Q: The target is the bacterial tyrosine recombinase XerC.

Target sequence: MTHDIMDFIEYIHNEKQTSKNTEVSYERDLRKMNEYLEAQNVYGVSAVTETNLNAYVMFLEREGRKPATVSRSIASMKAFFHFLEKERRIESDPAWRLKAPKIEKTMPRILTTEEVTLLLEQPSGNTPKELRDKAMLELLYATGIRVSELISLKVSDLNLQMEYVICTDIHKERIIPFGNVAREALTRYMQDGRDHLISQADCPWLFTNCTGGAMSRQGFWKLIKFYGKKAGIESEITPHTLRHSFAAHLISNGADLKSVQEMLGHSDISTTQIYSQMGQGRIREVYLKAHPRG

Starting minibinder sequence: DEDEEERNREILKFYVYLFLGEDDDDYDGEDDEEYLDNRHEAILWLISFARKLGLTDEAEKLYKQVGVDKDVYPELE

Predicted starting complex, target first:
Amino acid sequence: MTHDIMDFIEYIHNEKQTSKNTEVSYERDLRKMNEYLEAQNVYGVSAVTETNLNAYVMFLEREGRKPATVSRSIASMKAFFHFLEKERRIESDPAWRLKAPKIEKTMPRILTTEEVTLLLEQPSGNTPKELRDKAMLELLYATGIRVSELISLKVSDLNLQMEYVICTDIHKERIIPFGNVAREALTRYMQDGRDHLISQADCPWLFTNCTGGAMSRQGFWKLIKFYGKKAGIESEITPHTLRHSFAAHLISNGADLKSVQEMLGHSDISTTQIYSQMGQGRIREVYLKAHPRG
Amino acid sequence: DEDEEERNREILKFYVYLFLGEDDDDYDGEDDEEYLDNRHEAILWLISFARKLGLTDEAEKLYKQVGVDKDVYPELE
């Protein structure tokens, strides 16, 4: 039923104008359902029964999938089969009776400043890897940048003396300050760590993997998971957890929403206008007043 | 009351930017489940939060923006 799934994804893209990540979520969940049904010798959308879908939900639960995964899967199946019935591709909707499990509606995880301190203290040794890991975590929390931006930083993007990094995405540049704590970690890393990790003296990457190439996004996600567990932080944390905590901590300490959005890279204002007229000096002032490690 | 409602709208907008950042490219294709699970939980919390603040129009906009059918989650009403 891959063709039917792609038609549904195109329908929600064109007709409902939903977010890209919703489209990704639906496609992934529906492809997993199709894989299961084919393994049960159920082929084509007209052959799918309510019993087949209930069995799939039970399969997800027996595999130990999180309630959020089960809830997403049910939502996507209900939307998909409703679309197929509306388009007269099936005679009746086999998913109409499915009920999503109730999920506890708790605010997404924001670390306390104490939890962030505990996390950032975990890479405490003097090995090149630990110095790199310390510098990466400190810089990430100090700046709130994306993981893709962090792992793509070059040495030339860093100004230790003036305490800022230059982040470039496809179409624009922004300058983001950091404080003395991140500067000290970066200085230790540059002095005592980086030269032991790079394979060539002219390596452009600020942070490298243990073989001297650029860090991977997956590698950094594993690094965060490792140190979160080592810190004894009970909930699963991700790089998004740190970025969210950065923003929440600045707001809690009096930073205005617009300044935090600019630091996160969500502004529609041109980079030139921000730097030349109102952004750069004001952003550093907001940072110094509000950031816990500023 | 209008001042309180406007503050609540500002707070909701902040959390939508914070948790659902549409331009965030940190999504890792290799381990999609954790990101998508966290996103789904955030969506449900944001809708519930908007309803608790009495921001029914904003809750309706969130349903449409993120593609969640409110008939699937009647408990959010």

A: All structures and binding outcomes discussed here are computed, not measured.

Q: What happens with F19→W and L76→M? Binder F19, in helix 1, rests against target M107, P108 and H244, and binder L76, in helix 4, against target K105.

A: The modelled interaction gets weaker, so the start remains the working design. W19 keeps the same partners and adds target I110, while M76 still meets target K105. Tryptophan may be too bulky here, but the contacts do not explain the loss.

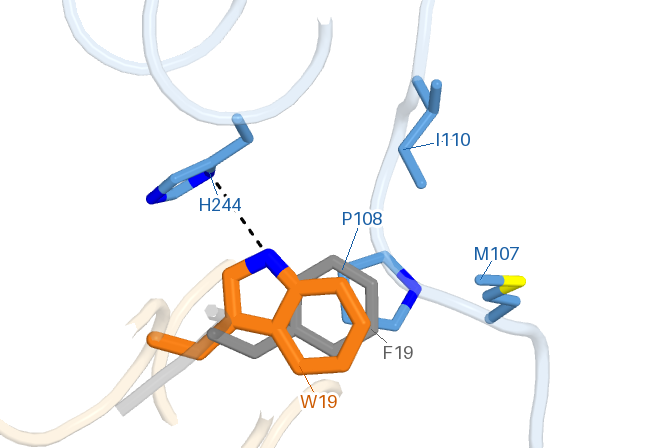
F19→W beside target M107, P108, I110 and H244, with the old side chain gray, the new one orange and target residues blue. In every panel, a dashed line is a polar contact in that particular model; some don't hold up in repeat predictions, and the text doesn't count them.

Q: What about D25→E, E41→I and K70→Y? Binder E41, in helix 2, touches target A68, while loop residues D25 and K70 have no stable partner.

A: The prediction is essentially unchanged, and none is kept. E25 grazes target R146, S148 and R217, I41 stays against target A68, and Y70 remains unengaged. The A68 contact apparently needs no charge.

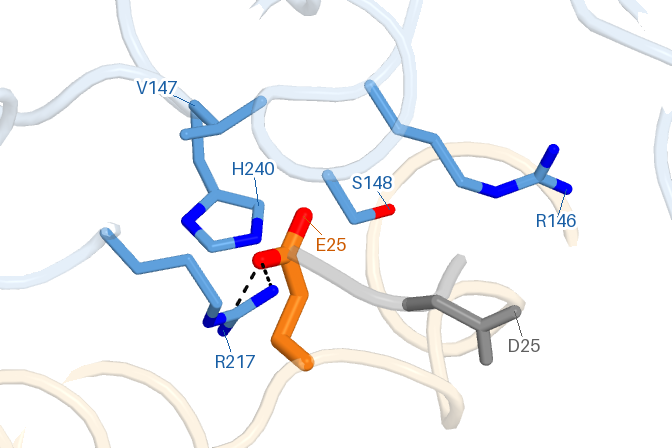
D25→E near target R146, S148 and R217.

Q: And D26→W with L76→Q? Binder loop residue D26 lies against target R146 and hydrogen-bonds to the S148 backbone; binder L76 touches target K105.

A: The modelled interaction holds level, and the working design stays. W26 lies against target R217 and W221, while Q76 only brushes target K105. New aromatic packing may offset the lost contacts.

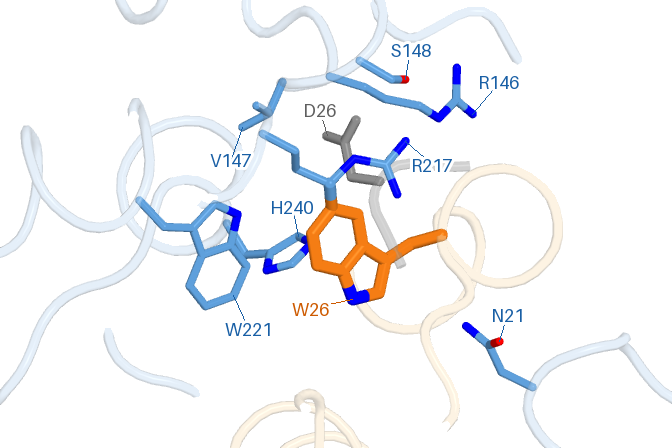
D26→W with target R146, S148, R217 and W221.

Q: How do D25→A and E41→Q fare? Binder D25 has no lasting contact, and E41 meets target A68.

A: There is no appreciable predicted change, and neither carries forward. A25 stays free and Q41 still meets target A68, suggesting that both acidic charges are dispensable here.

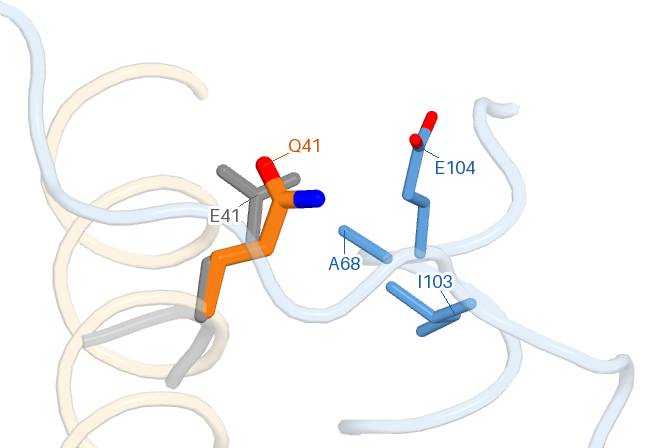
E41→Q near target A68, I103 and E104.

Q: What of E22→L, D26→E and Y35→P? In the binder's loop, E22 is unengaged and D26 contacts target R146 and S148. In helix 2, Y35 hydrogen-bonds to target N21 and leans on H240.

A: The modelled strength is about the same, so these are set aside. L22 reaches target R243 and L264, E26 hydrogen-bonds to target S148 and R217, and P35 touches target W221 instead of the tyrosine's partners. The loop's added contacts may compensate for losing the ring.

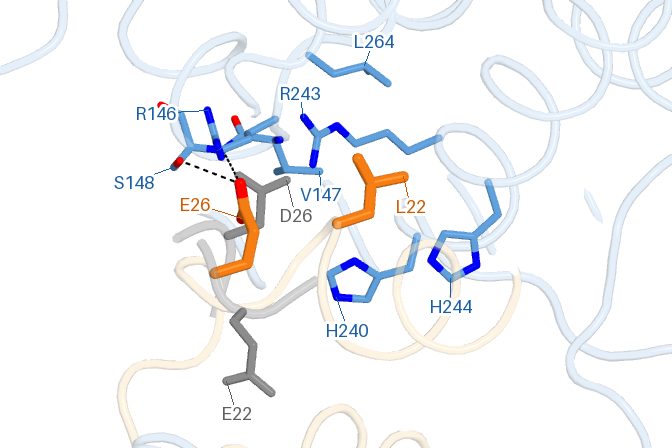
D26→E and E22→L among target S148, H240, R243 and L264.

Q: And D32→K with Q65→L? Binder D32, in helix 2, skims target R28, and Q65, in helix 3, skims target T18 and S19.

A: Neither a gain nor a loss is predicted, and neither is kept. K32 hydrogen-bonds to target N21, and the L65 backbone to target T22. Binder Y27 trades target V24 for W221 and H240, so the contacts seem to rearrange without net benefit.

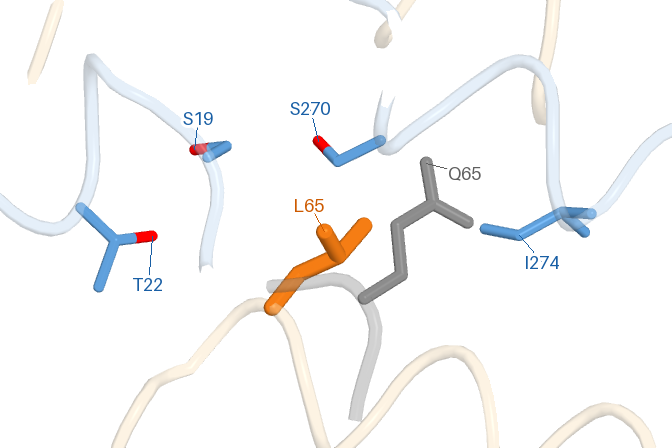
Q65→L near target S19 and T22, with the old binder superimposed on the new pose.

Q: What do D25→E and P74→A do? Neither binder residue, D25 in the loop or P74 in helix 4, holds a steady contact.

A: The modelled interaction gets stronger, and this becomes the working design. E25 hydrogen-bonds to target S148. A74 has no partner, but its neighbour E75 gains a salt bridge to target K78. Glutamate's reach may help, as may relieving a helix of proline. Since D25→E appears earlier without a gain, it cannot take sole credit.

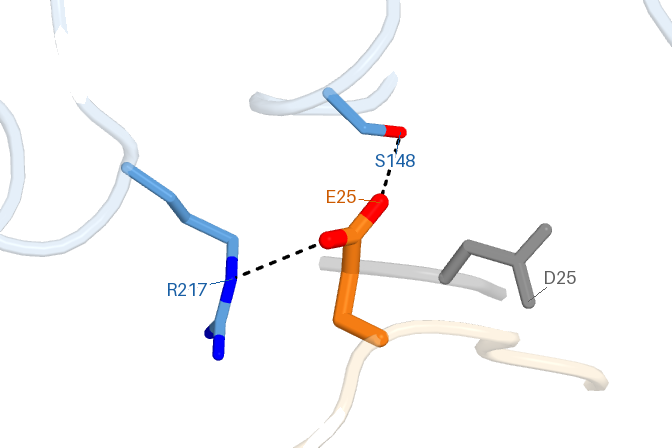
D25→E beside target S148 and R217.

Q: On that background, what about E41→I and E60→K? Binder E41 touches target A68, and E60, in helix 3, has no regular partner.

A: The prediction hardly moves, and both are dropped. I41 keeps target A68 and K60 stays unengaged, again suggesting that position 41 is tolerant.

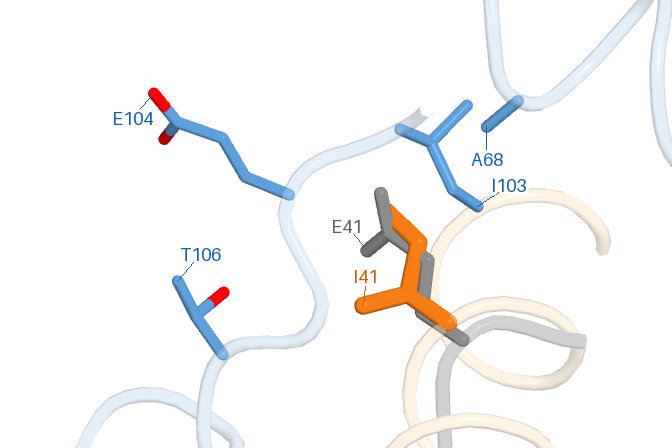
E41→I near target A68, I103, E104 and T106.

Q: How about R39→F and S48→Y in helix 2? Binder R39 hydrogen-bonds to target S19 and T22 and rests on N21; binder S48 grazes target K105.

A: A large predicted loss follows, and the working design stands. F39 lies against target N21 and T22 without hydrogen bonds, Y48 settles on target K105, and helix 1 loses contact with target A247 and Q261. Phenylalanine probably suits this polar patch poorly, though either replacement could contribute.

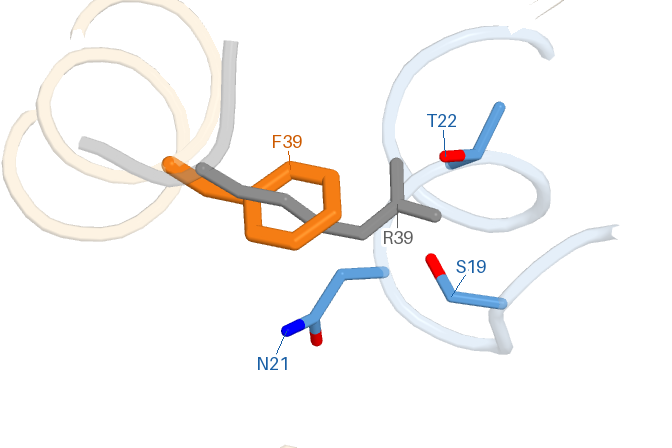
R39→F beside target S19, N21 and T22.

Q: What if S48→Y comes with E60→K? Of these binder residues, only S48 has a partner, lightly touching target K105.

A: The modelled interaction weakens, so neither stays. Y48 presses on target K105, K60 is free, and binder E25 loses target S148. Because E60→K is tolerated in another design, the bulky tyrosine is the likelier cause.

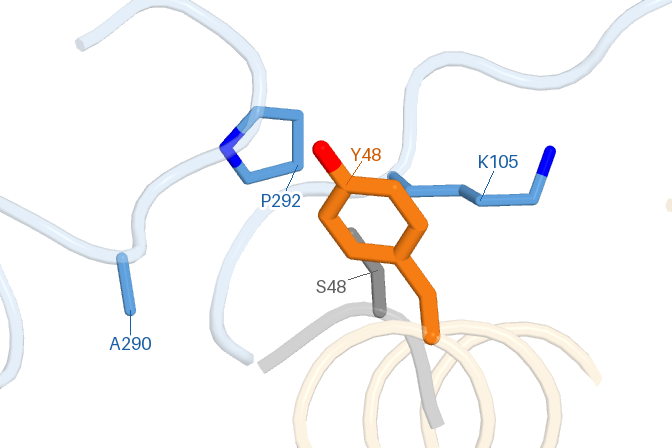
S48→Y with target K105, A290 and P292.

Q: And D23→N with L36→M? Binder loop residue D23 forms a salt bridge with target R146, and L36, in helix 2, sits against target S25 and R72.

A: Predicted binding is much the same, and the pair is not adopted. N23 gives up the bridge and brushes target H240, while M36 adds target V24. Extra packing may balance the lost charge pair.

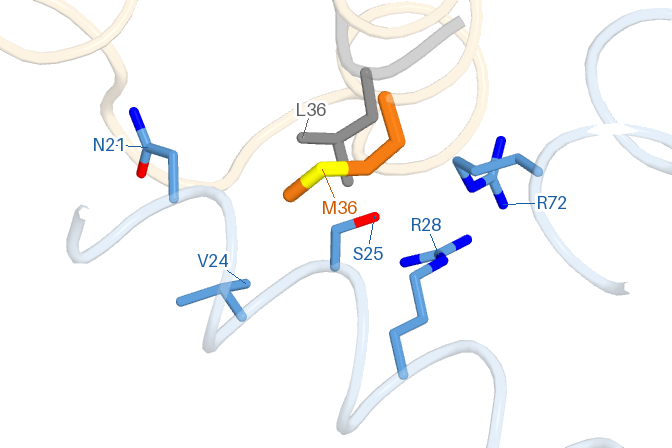
L36→M among target V24, S25 and R72.

Q: What comes of Y35→R and D69→Y? Binder Y35 engages target N21 and H240, while loop residue D69 just reaches target Y26 and H82.

A: The modelled interaction gets much weaker, and both are discarded. R35 keeps a hydrogen bond to target N21 but loses the ring's packing, and Y69 meets target A79. Since a design with proline at 35 holds level, ring loss alone seems insufficient. Added positive charge near a basic surface, or removal of D69, may matter more.

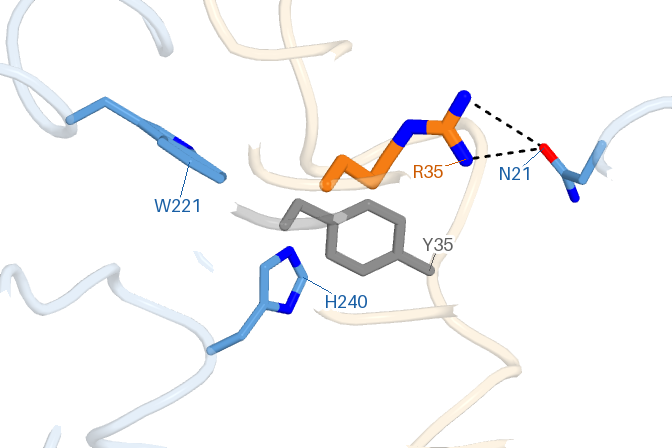
Y35→R beside target N21, W221 and H240.

Q: What about E33→D and V72→D? Binder E33, in helix 2, forms salt bridges with target R28, R65 and R72. Binder V72, in helix 4, rests on target A75 and K78.

A: The predicted loss is large, leaving the working design as it is. D33 keeps those bridges and adds target K32, though it lies near the like-charged target D29. D72 pairs with target K78, but both it and binder Y73 lose target A75. A charge at this nonpolar contact plausibly costs more than the bridges return.

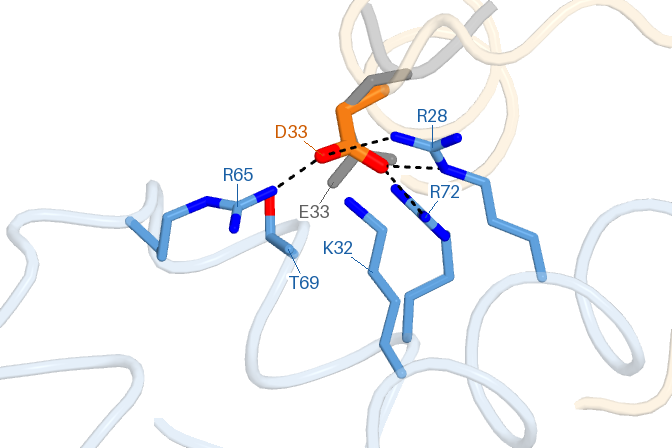
E33→D among target R28, K32, R65 and R72.

Q: And R39→F, E41→I and S48→Y together? Binder R39 hydrogen-bonds to target S19 and T22, E41 touches target A68, and S48 skims target K105.

A: This gives a predicted loss, and none is retained. F39 touches only target N21, I41 keeps target A68, and Y48 leans on target K105. The missing hydrogen bonds and added bulk probably hurt. The loss is milder than without E41→I, so isoleucine seems to help in this setting.

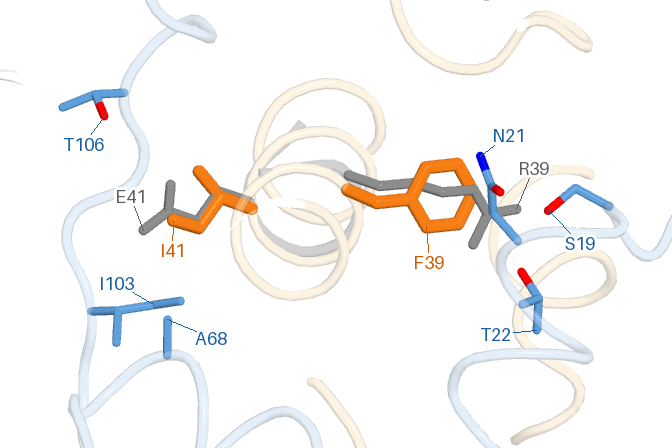
R39→F and E41→I with target S19, N21, T22 and A68.

Q: How do F19→S, Y73→F and E77→L fare? Binder F19 sits against target M107, P108 and H244, Y73 in helix 4 touches target A75, and terminal E77 grazes target K102 and K105.

A: The interaction is modelled as weaker, so all are dropped. S19 only brushes target P108, and F73 scarcely reaches target A75, although L77 gains packing and a backbone hydrogen bond with target K105. Serine is probably too small to cover the phenylalanine's patch, but its effect is not isolated.

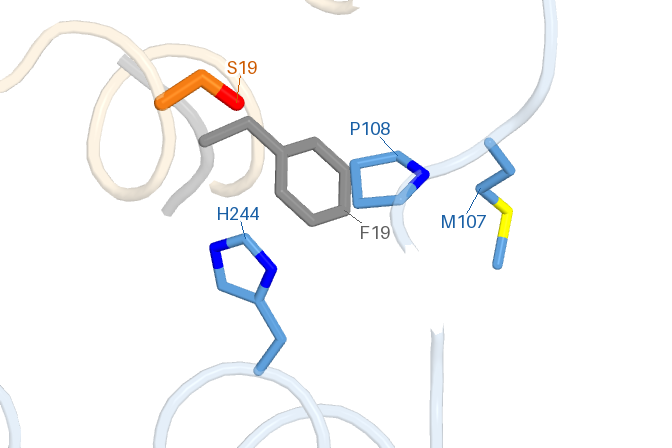
F19→S beside target M107, P108 and H244.

Q: What of D69→V and L76→I? Binder D69 lightly touches target Y26 and H82, and L76 skims target S71, A75, A100 and K105.

A: A loss is predicted, and the working design stays. V69 rests on target A79, and I76 on target A75 and A100. These contacts do not explain the result, although both designs that remove D69 fare worse.

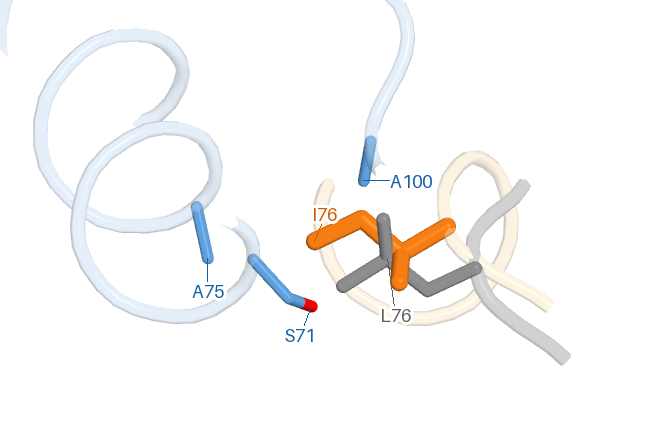
L76→I near target S71, A75 and A100.

Q: And E33→D, E41→I and K70→Y? Binder E33 pairs with target R28, R65 and R72, E41 touches target A68, and K70 has no stable partner.

A: There is a predicted gain, and all three enter the working design. D33 adds target K32 to its salt bridges, I41 keeps target A68, and Y70 stays unengaged. Binder D69 also pairs with target K16. The shorter acid may fit the basic cluster better, since the other two replacements appear together earlier without a gain, though none is tested alone. This also points to V72→D as the likelier cause of the earlier large loss with E33→D.

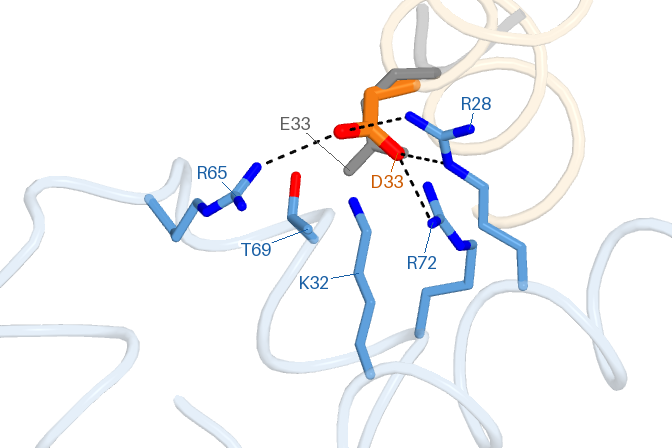
E33→D with target R28, K32, R65, T69 and R72.

Q: Which design is best overall?

A: The one carrying D25→E, E33→D, E41→I, K70→Y and P74→A. Its modelled interaction is much stronger than the start's, and its interface is predicted with confidence.

Final sequence: DEDEEERNREILKFYVYLFLGEDDEDYDGEDDDEYLDNRHIAILWLISFARKLGLTDEAEKLYKQVGVDYDVYAELE

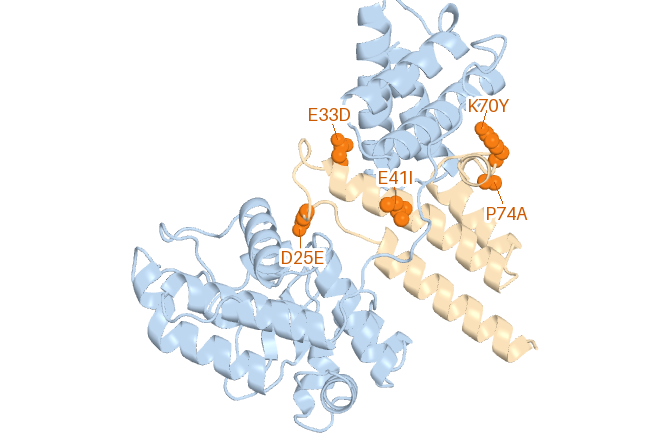
The final complex, with the target pale blue, the binder pale orange and side chains that differ from the start as orange spheres.

Q: What does this target want from a binder?

A: The predictions favor acidic side chains facing its basic surface. In helix 2, binder D33 meets target R28, K32, R65 and R72, D37 meets target R72, and E34 meets target K225. Binder D23, E25, D69 and E75 pair with target R146, R217, K16 and K78, respectively. Hydrogen-bonding side chains suit the polar patches, with binder R39 at target S19 and T22, and binder H40 at target S71.

They also favor nonpolar packing: binder F14 and L18 against target A247, I251 and L257, binder F19 and W45 around target M107, and binder V72 on target A75. Binder positions 26 and 41 accept varied side chains.

Because the replacements come in groups, the cautions are inferences. The predictions lean against serine or tryptophan at binder position 19, arginine at 35, phenylalanine at 39, tyrosine at 48, aspartate at 72 and removing the acid at 69. Added contacts alone often bring no predicted gain.